Binder design against human 26S proteasome non-ATPase regulatory subunit 8

The target is the PCI domain of this subunit: PSFERYMAQLKCYYFDYKEQLPESAYMHQLLGLNLLFLLSQNRVAEFHTELERLPAKDIQTNVYIKHPVSLEQYLMEGSYNKVFLAKGNIPAESYTFFIDILLDTIRDEIAGCIEKAYEKILFTEATRILFFNTPKKMTDYAKKRGWVLGPNNYYSFASQQQKPEDTTIP

The starting minibinder is: SKKERRRRIIEIFMDILYKLKDEMLEYAKKRGMDVKKVRRELERIIAKLLKVLKERLEEMEDN

The predicted pose of the binder on its target:
């Protein structure tokens, strides 16, 4: 929509009147970051709409465009480990920030699935599944979600917690 | 924070947009174009892009 229209104006301005605009790494970075931003916001339909506006050649060969396309493919496959590993193979430093946003979104989705699939989950298993590299980050995240750590190192969820009911009151 | 995240997003796009502007001005100079006029128009377009980006991010904040 509006962002893409102004991007097109920028591309066409003065250098497109009588000749082809030269290929620009910065223009491709902007397009790639917009794609990555849409993924990070879970706006997959808009991601595909914007991707369709790009030449197939760029989708297949341009490193700035291929990177978010690969990430979307990994997400569709459920290959979350590949998405987390992609942070180490970025086409430009600016992508790191947006990938971190995407990883946060993915963690929230995985955590929701955990809450529905598990009655309780072991601390170390949750840390592994959510791709945390420190226990502190796992603990902070669990607090944010309202997960309660029991004495046996299992997290309990609000949806699975039963109201504490002491035995018969004397 | 969400406010810090939005500020960072705008900074990243702005940095790349200004680098793109400099690249386009170098092309304009090599072509013998009126660099002052080209700069003025590029800055106008970039300002609109940044305004729209800011508005898009503010709309997402309400969700």
């Amino acid at each position: 929509p509006s962002f893409e229209r102004y991007m097109a104006q920028l591309k066409c301005y003065y250098f497109d009147y009588k000749e082809q605009l030269p290929e620009s790494a910065y223009m491709h970075q902007l397009l790639g970051l917009n794609l990555l931003f849409l993924l990070s916001q879970n706006r997959v339909a808009e991601f595909h709409t914007e991707l369709e506006r790009l030449p197939a050649k760029d989708i297949q060969t341009n490193v700035y465009i291929k990177h978010p396309v690969s990430l979307e493919q990994y997400l569709m496959e459920g290959s979350y480990n590949k998405v987390f590993l992609a942070k180490g193979n970025i086409p430009a430093e600016s992508y790191t920030f947006f990938i971190d946003i995407l990883l946060d979104t993915i963690r929230d989705e995985i955590a929701g699935c955990i809450e529905k699939a598990y009655e309780k989950i072991l601390f170390t298993e949750a840390t592994r599944i959510l791709f945390f590299n420190t226990p502190k980050k796992m603990t902070d995240y669990a607090k944010k979600r309202g997960w309660v750590l029991g004495p046996n190192n299992y997290y309990s969820f609000a949806s699975q917690q039963q109201k504490p009911e002491d035995t018969t009151i004397p | 924070s969400k406010k810090e995240r939005r500020r960072r997003i705008i900074e990243i796009f702005m940095d790349i947009l200004y680098k793109l502007k400099d690249e386009m001005l170098e092309y304009a100079k090599k072509r013998g174009m009126d660099v002052k006029k080209v700069r003025r128009e590029l800055e106008r377009i970039i300002a609109k892009l940044l305004k729209v980006l800011k508005e898009r991010l503010e709309e997402m904040e309400d969700n």

All structures here are predicted, and every verdict on binding is computed from them rather than measured.

The first design makes the binder changes R5→K and K48→M, and predicted affinity is about the same. K5 keeps the salt bridge to target D104 and the contact with F97 but loses I101, while M48 lies against target Y6 as lysine does. The starting binder remains the reference, the best design so far and the base for new changes.

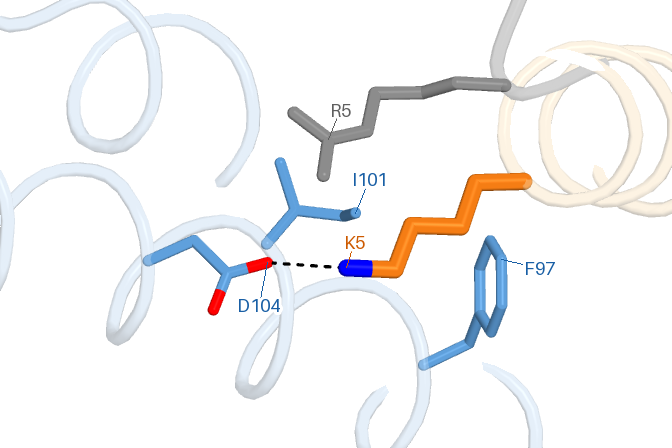
R5→K with target F97, I101 and D104, showing the old side chain in gray, the new in orange and target residues in blue. These views use one predicted model apiece and draw its polar contacts as dashes; the text counts only contacts that most of the models share.

With K48→Y and L53→Y, predicted binding again holds level. The pose, however, is different: position 48 moves from target Y6 to Y26, and position 53 from target F3 to L21 and P22. Neither tyrosine is kept.

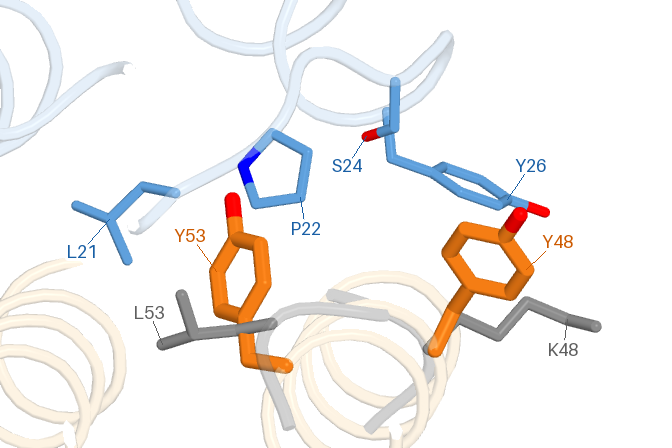
L53→Y and K48→Y with target L21, P22, S24 and Y26, the old binder overlaid on the new.

Combining R31→K with L49→A probably gives a poorer predicted binder, and both are dropped. In the reference, R31 forms a salt bridge with target E19, and L49 sits against target F3, Y6 and M7. Alanine may leave that hydrophobic patch underfilled, but the new pose is too uncertain to tell.

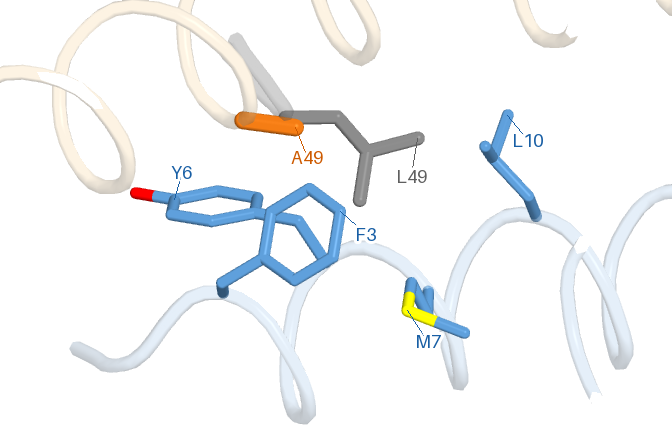
L49→A with target F3, Y6, M7 and L10.

With K19→A and L20→H, the modelled interface improves greatly. A19 still touches target Y26. H20 retains leucine's contacts with target L10, Y26 and M27, adds Y14 and hydrogen-bonds to S24. A ring that can both pack and hydrogen-bond may suit this partly polar site, although the two changes cannot be separated. This design becomes the reference.

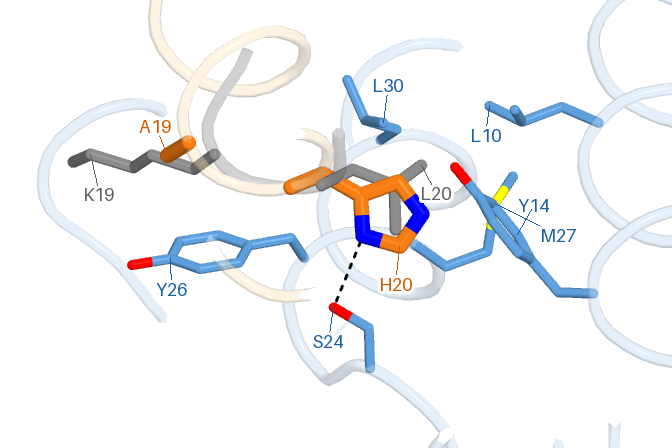
L20→H and K19→A with target L10, Y14, S24, Y26, M27 and L30.

The pair M33→T and R56→W is predicted to diminish binding sharply. In the binder's loop, T33 gives up methionine's contacts with target Y17, Q20 and L21. In the second helix, W56 touches only target F3, whereas arginine makes a salt bridge to E4, a hydrogen bond to N34 and a contact with F37. Either loss could be responsible, and the reference stands.

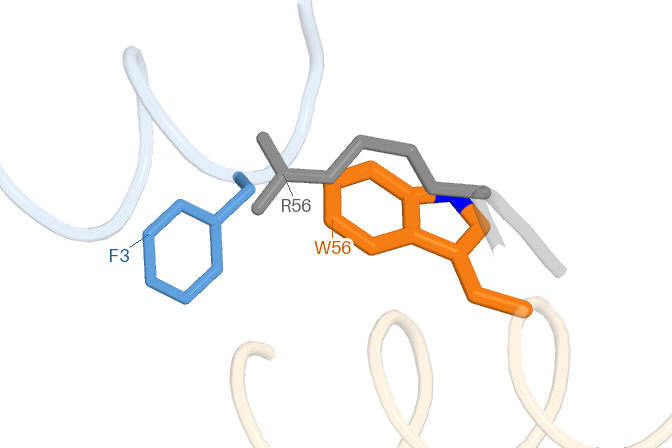
R56→W with target F3, the old binder overlaid on the new.

After K48→M and V52→L, predicted affinity is lower. Position 48 still meets target Y6, and position 52 still meets target S2, F3 and Y6, so these contacts do not explain the decline. Leucine may be too bulky here. Both changes are discarded.

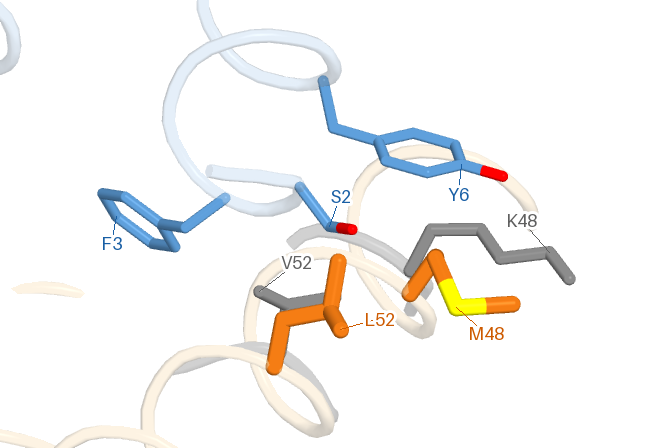
V52→L and K48→M with target S2, F3 and Y6.

M33→D with L49→I makes a better predicted binder. D33 trades methionine's packing for a hydrogen bond to target Y17, while I49 keeps target F3, Y6 and M7 and adds L10. The new hydrogen bond, a better fit of isoleucine in the hydrophobic patch, or both may account for the gain. Both enter the reference.

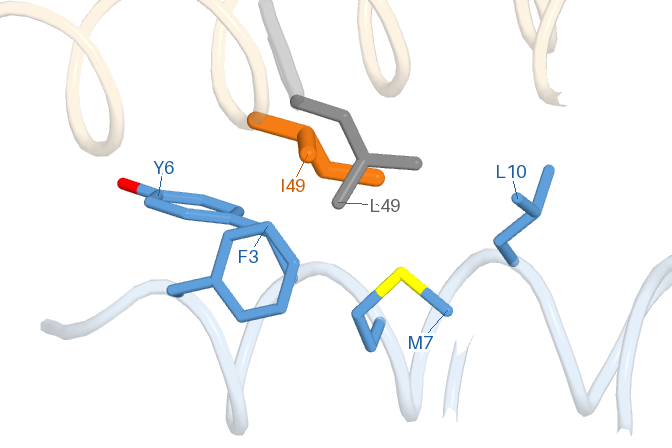
L49→I with target F3, Y6, M7 and L10.

Introducing Y27→A and E41→Q leaves predicted affinity about level. Despite its small size, A27 keeps target Y17 and L21 and adds Q20, and Q41 gains a hydrogen bond to target Y13. The added contacts bring no clear benefit, and the reference stays.

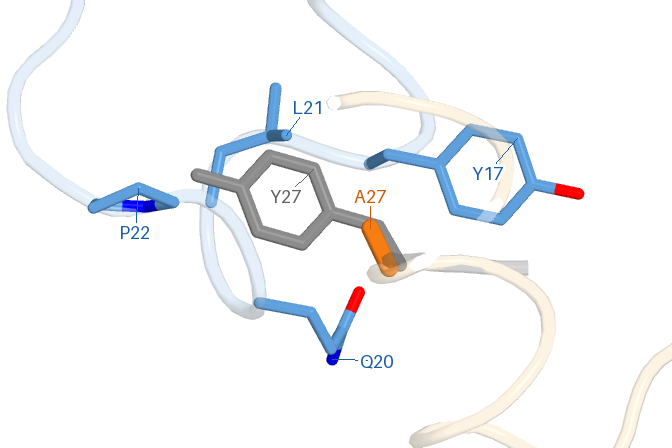
Y27→A with target Y17, Q20, L21 and P22.

With A47→M and K48→M, the modelled interface neither improves nor deteriorates appreciably. Position 47 has no consistent target partner before or after, and position 48 stays against target Y6. Neither change is adopted.

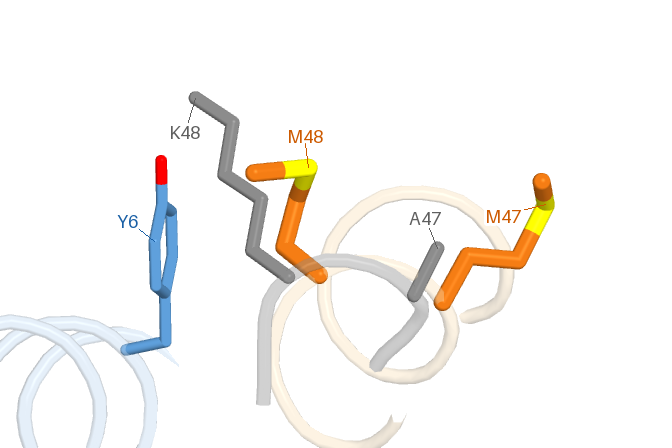
K48→M and A47→M with target Y6.

Together, I16→L, K48→M and V52→A are predicted to boost binding slightly. L16 keeps target Q29 and L30 but loses Y26. A52 keeps target S2 and F3 but no longer reaches Y6, which binder M48 still touches. Less crowding at 52 would fit the earlier result with leucine there, though no change is isolated. All three are carried forward.

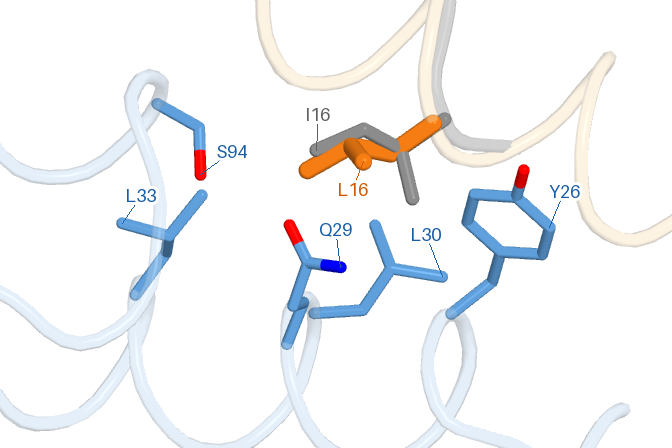
I16→L with target Y26, Q29, L30, L33 and S94.

H20→L with R31→K gives a comparable predicted binder. L20 loses target M27 and the hydrogen bond to S24, and K31 leaves target Y17 and only grazes K18. This suggests that histidine's hydrogen bond is dispensable here. The reference is unchanged.

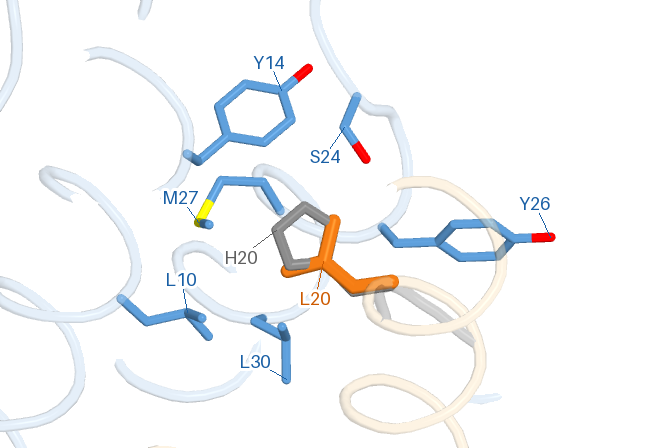
H20→L with target L10, Y14, S24, Y26, M27 and L30.

When Y27→A is paired with R31→K, predicted affinity is higher. Where tyrosine touches only target L21, A27 meets Y17, Q20 and L21. K31 keeps target Y17, adds Q20 and hydrogen-bonds to the backbone of D16. Alanine may let this end of the first helix settle closer, bringing lysine within reach. Each change has appeared before without a gain, so context seems to matter. This design is the new reference.

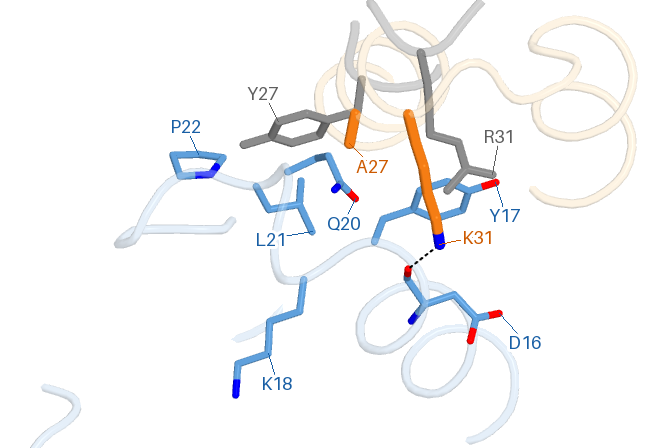
R31→K and Y27→A with target D16, Y17, K18, Q20, L21 and P22.

With H20→L and A52→I, the modelled interface deteriorates severely. L20 keeps target L10, Y26 and M27 but loses L30, and I52 extends to target Y6. Binder E23 also loses its hydrogen bond to the backbone of target Y26. Because L20 is tolerated in an earlier design, bulk at 52 is the likelier cause, though unproven. Neither change is kept.

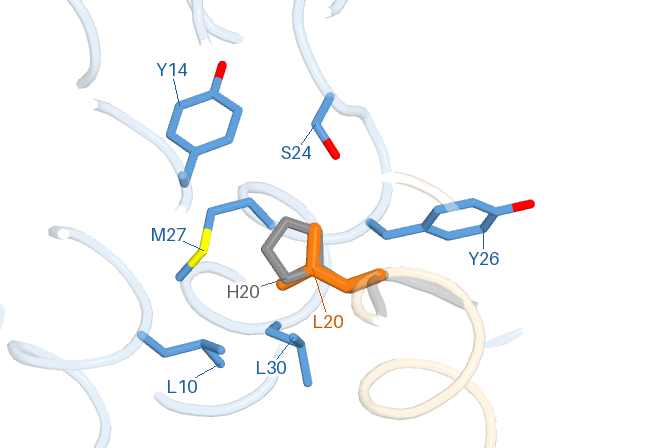
H20→L with target L10, Y14, S24, Y26, M27 and L30.

A27→Y and K31→H make little difference to predicted binding. Y27 loses target Y17 but lies against Y14, K18 and L21 and hydrogen-bonds to the backbone of Q20. H31 gives up lysine's contacts and just brushes target E19. Tyrosine's new contacts may offset those losses, and the reference holds.

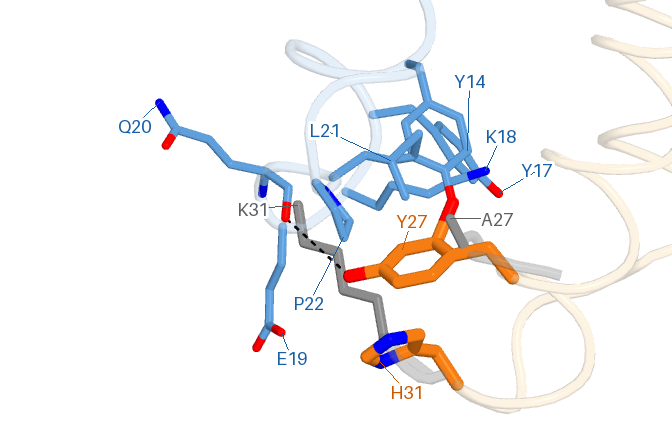
A27→Y and K31→H with target Y14, Y17, K18, E19, Q20, L21 and P22.

The best design overall, a far better predicted binder than the start, carries I16→L, K19→A, L20→H, Y27→A, R31→K, M33→D, K48→M, L49→I and V52→A: SKKERRRRIIEIFMDLLYAHKDEMLEAAKKKGDDVKKVRRELERIIAMILKALKERLEEMEDN

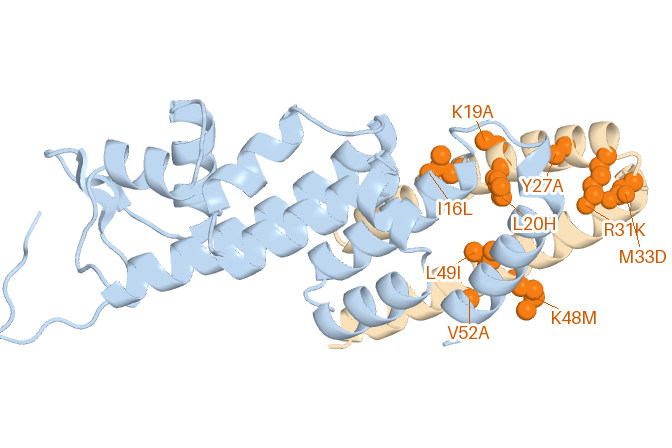
The final complex, with the target pale blue, the binder pale orange and side chains that differ from the start as orange spheres.

The predictions favor two helices with a largely hydrophobic binding face. On the first, binder I9, I12, F13 and L16 cover the patch around target L30, L33, F97 and F98. On the second, binder I45 and I49 fill the surface formed by target F3, Y6, M7, L10 and Y13, while binder L57 and M60 cover target F37.

Among these hydrophobic contacts, the predictions favor small residues at binder 19 and 52, histidine at 20, aspartate at 33 to hydrogen-bond with target Y17, and arginine at 56 to reach target E4 and N34. Binder A27 with K31 suits the region around target Y17 and Q20, although tyrosine with histidine does about as well. These preferences are inferred from combined changes, as are the things to avoid in the binder: leucine or isoleucine at 52, tryptophan at 56 alongside threonine at 33, and probably alanine at 49.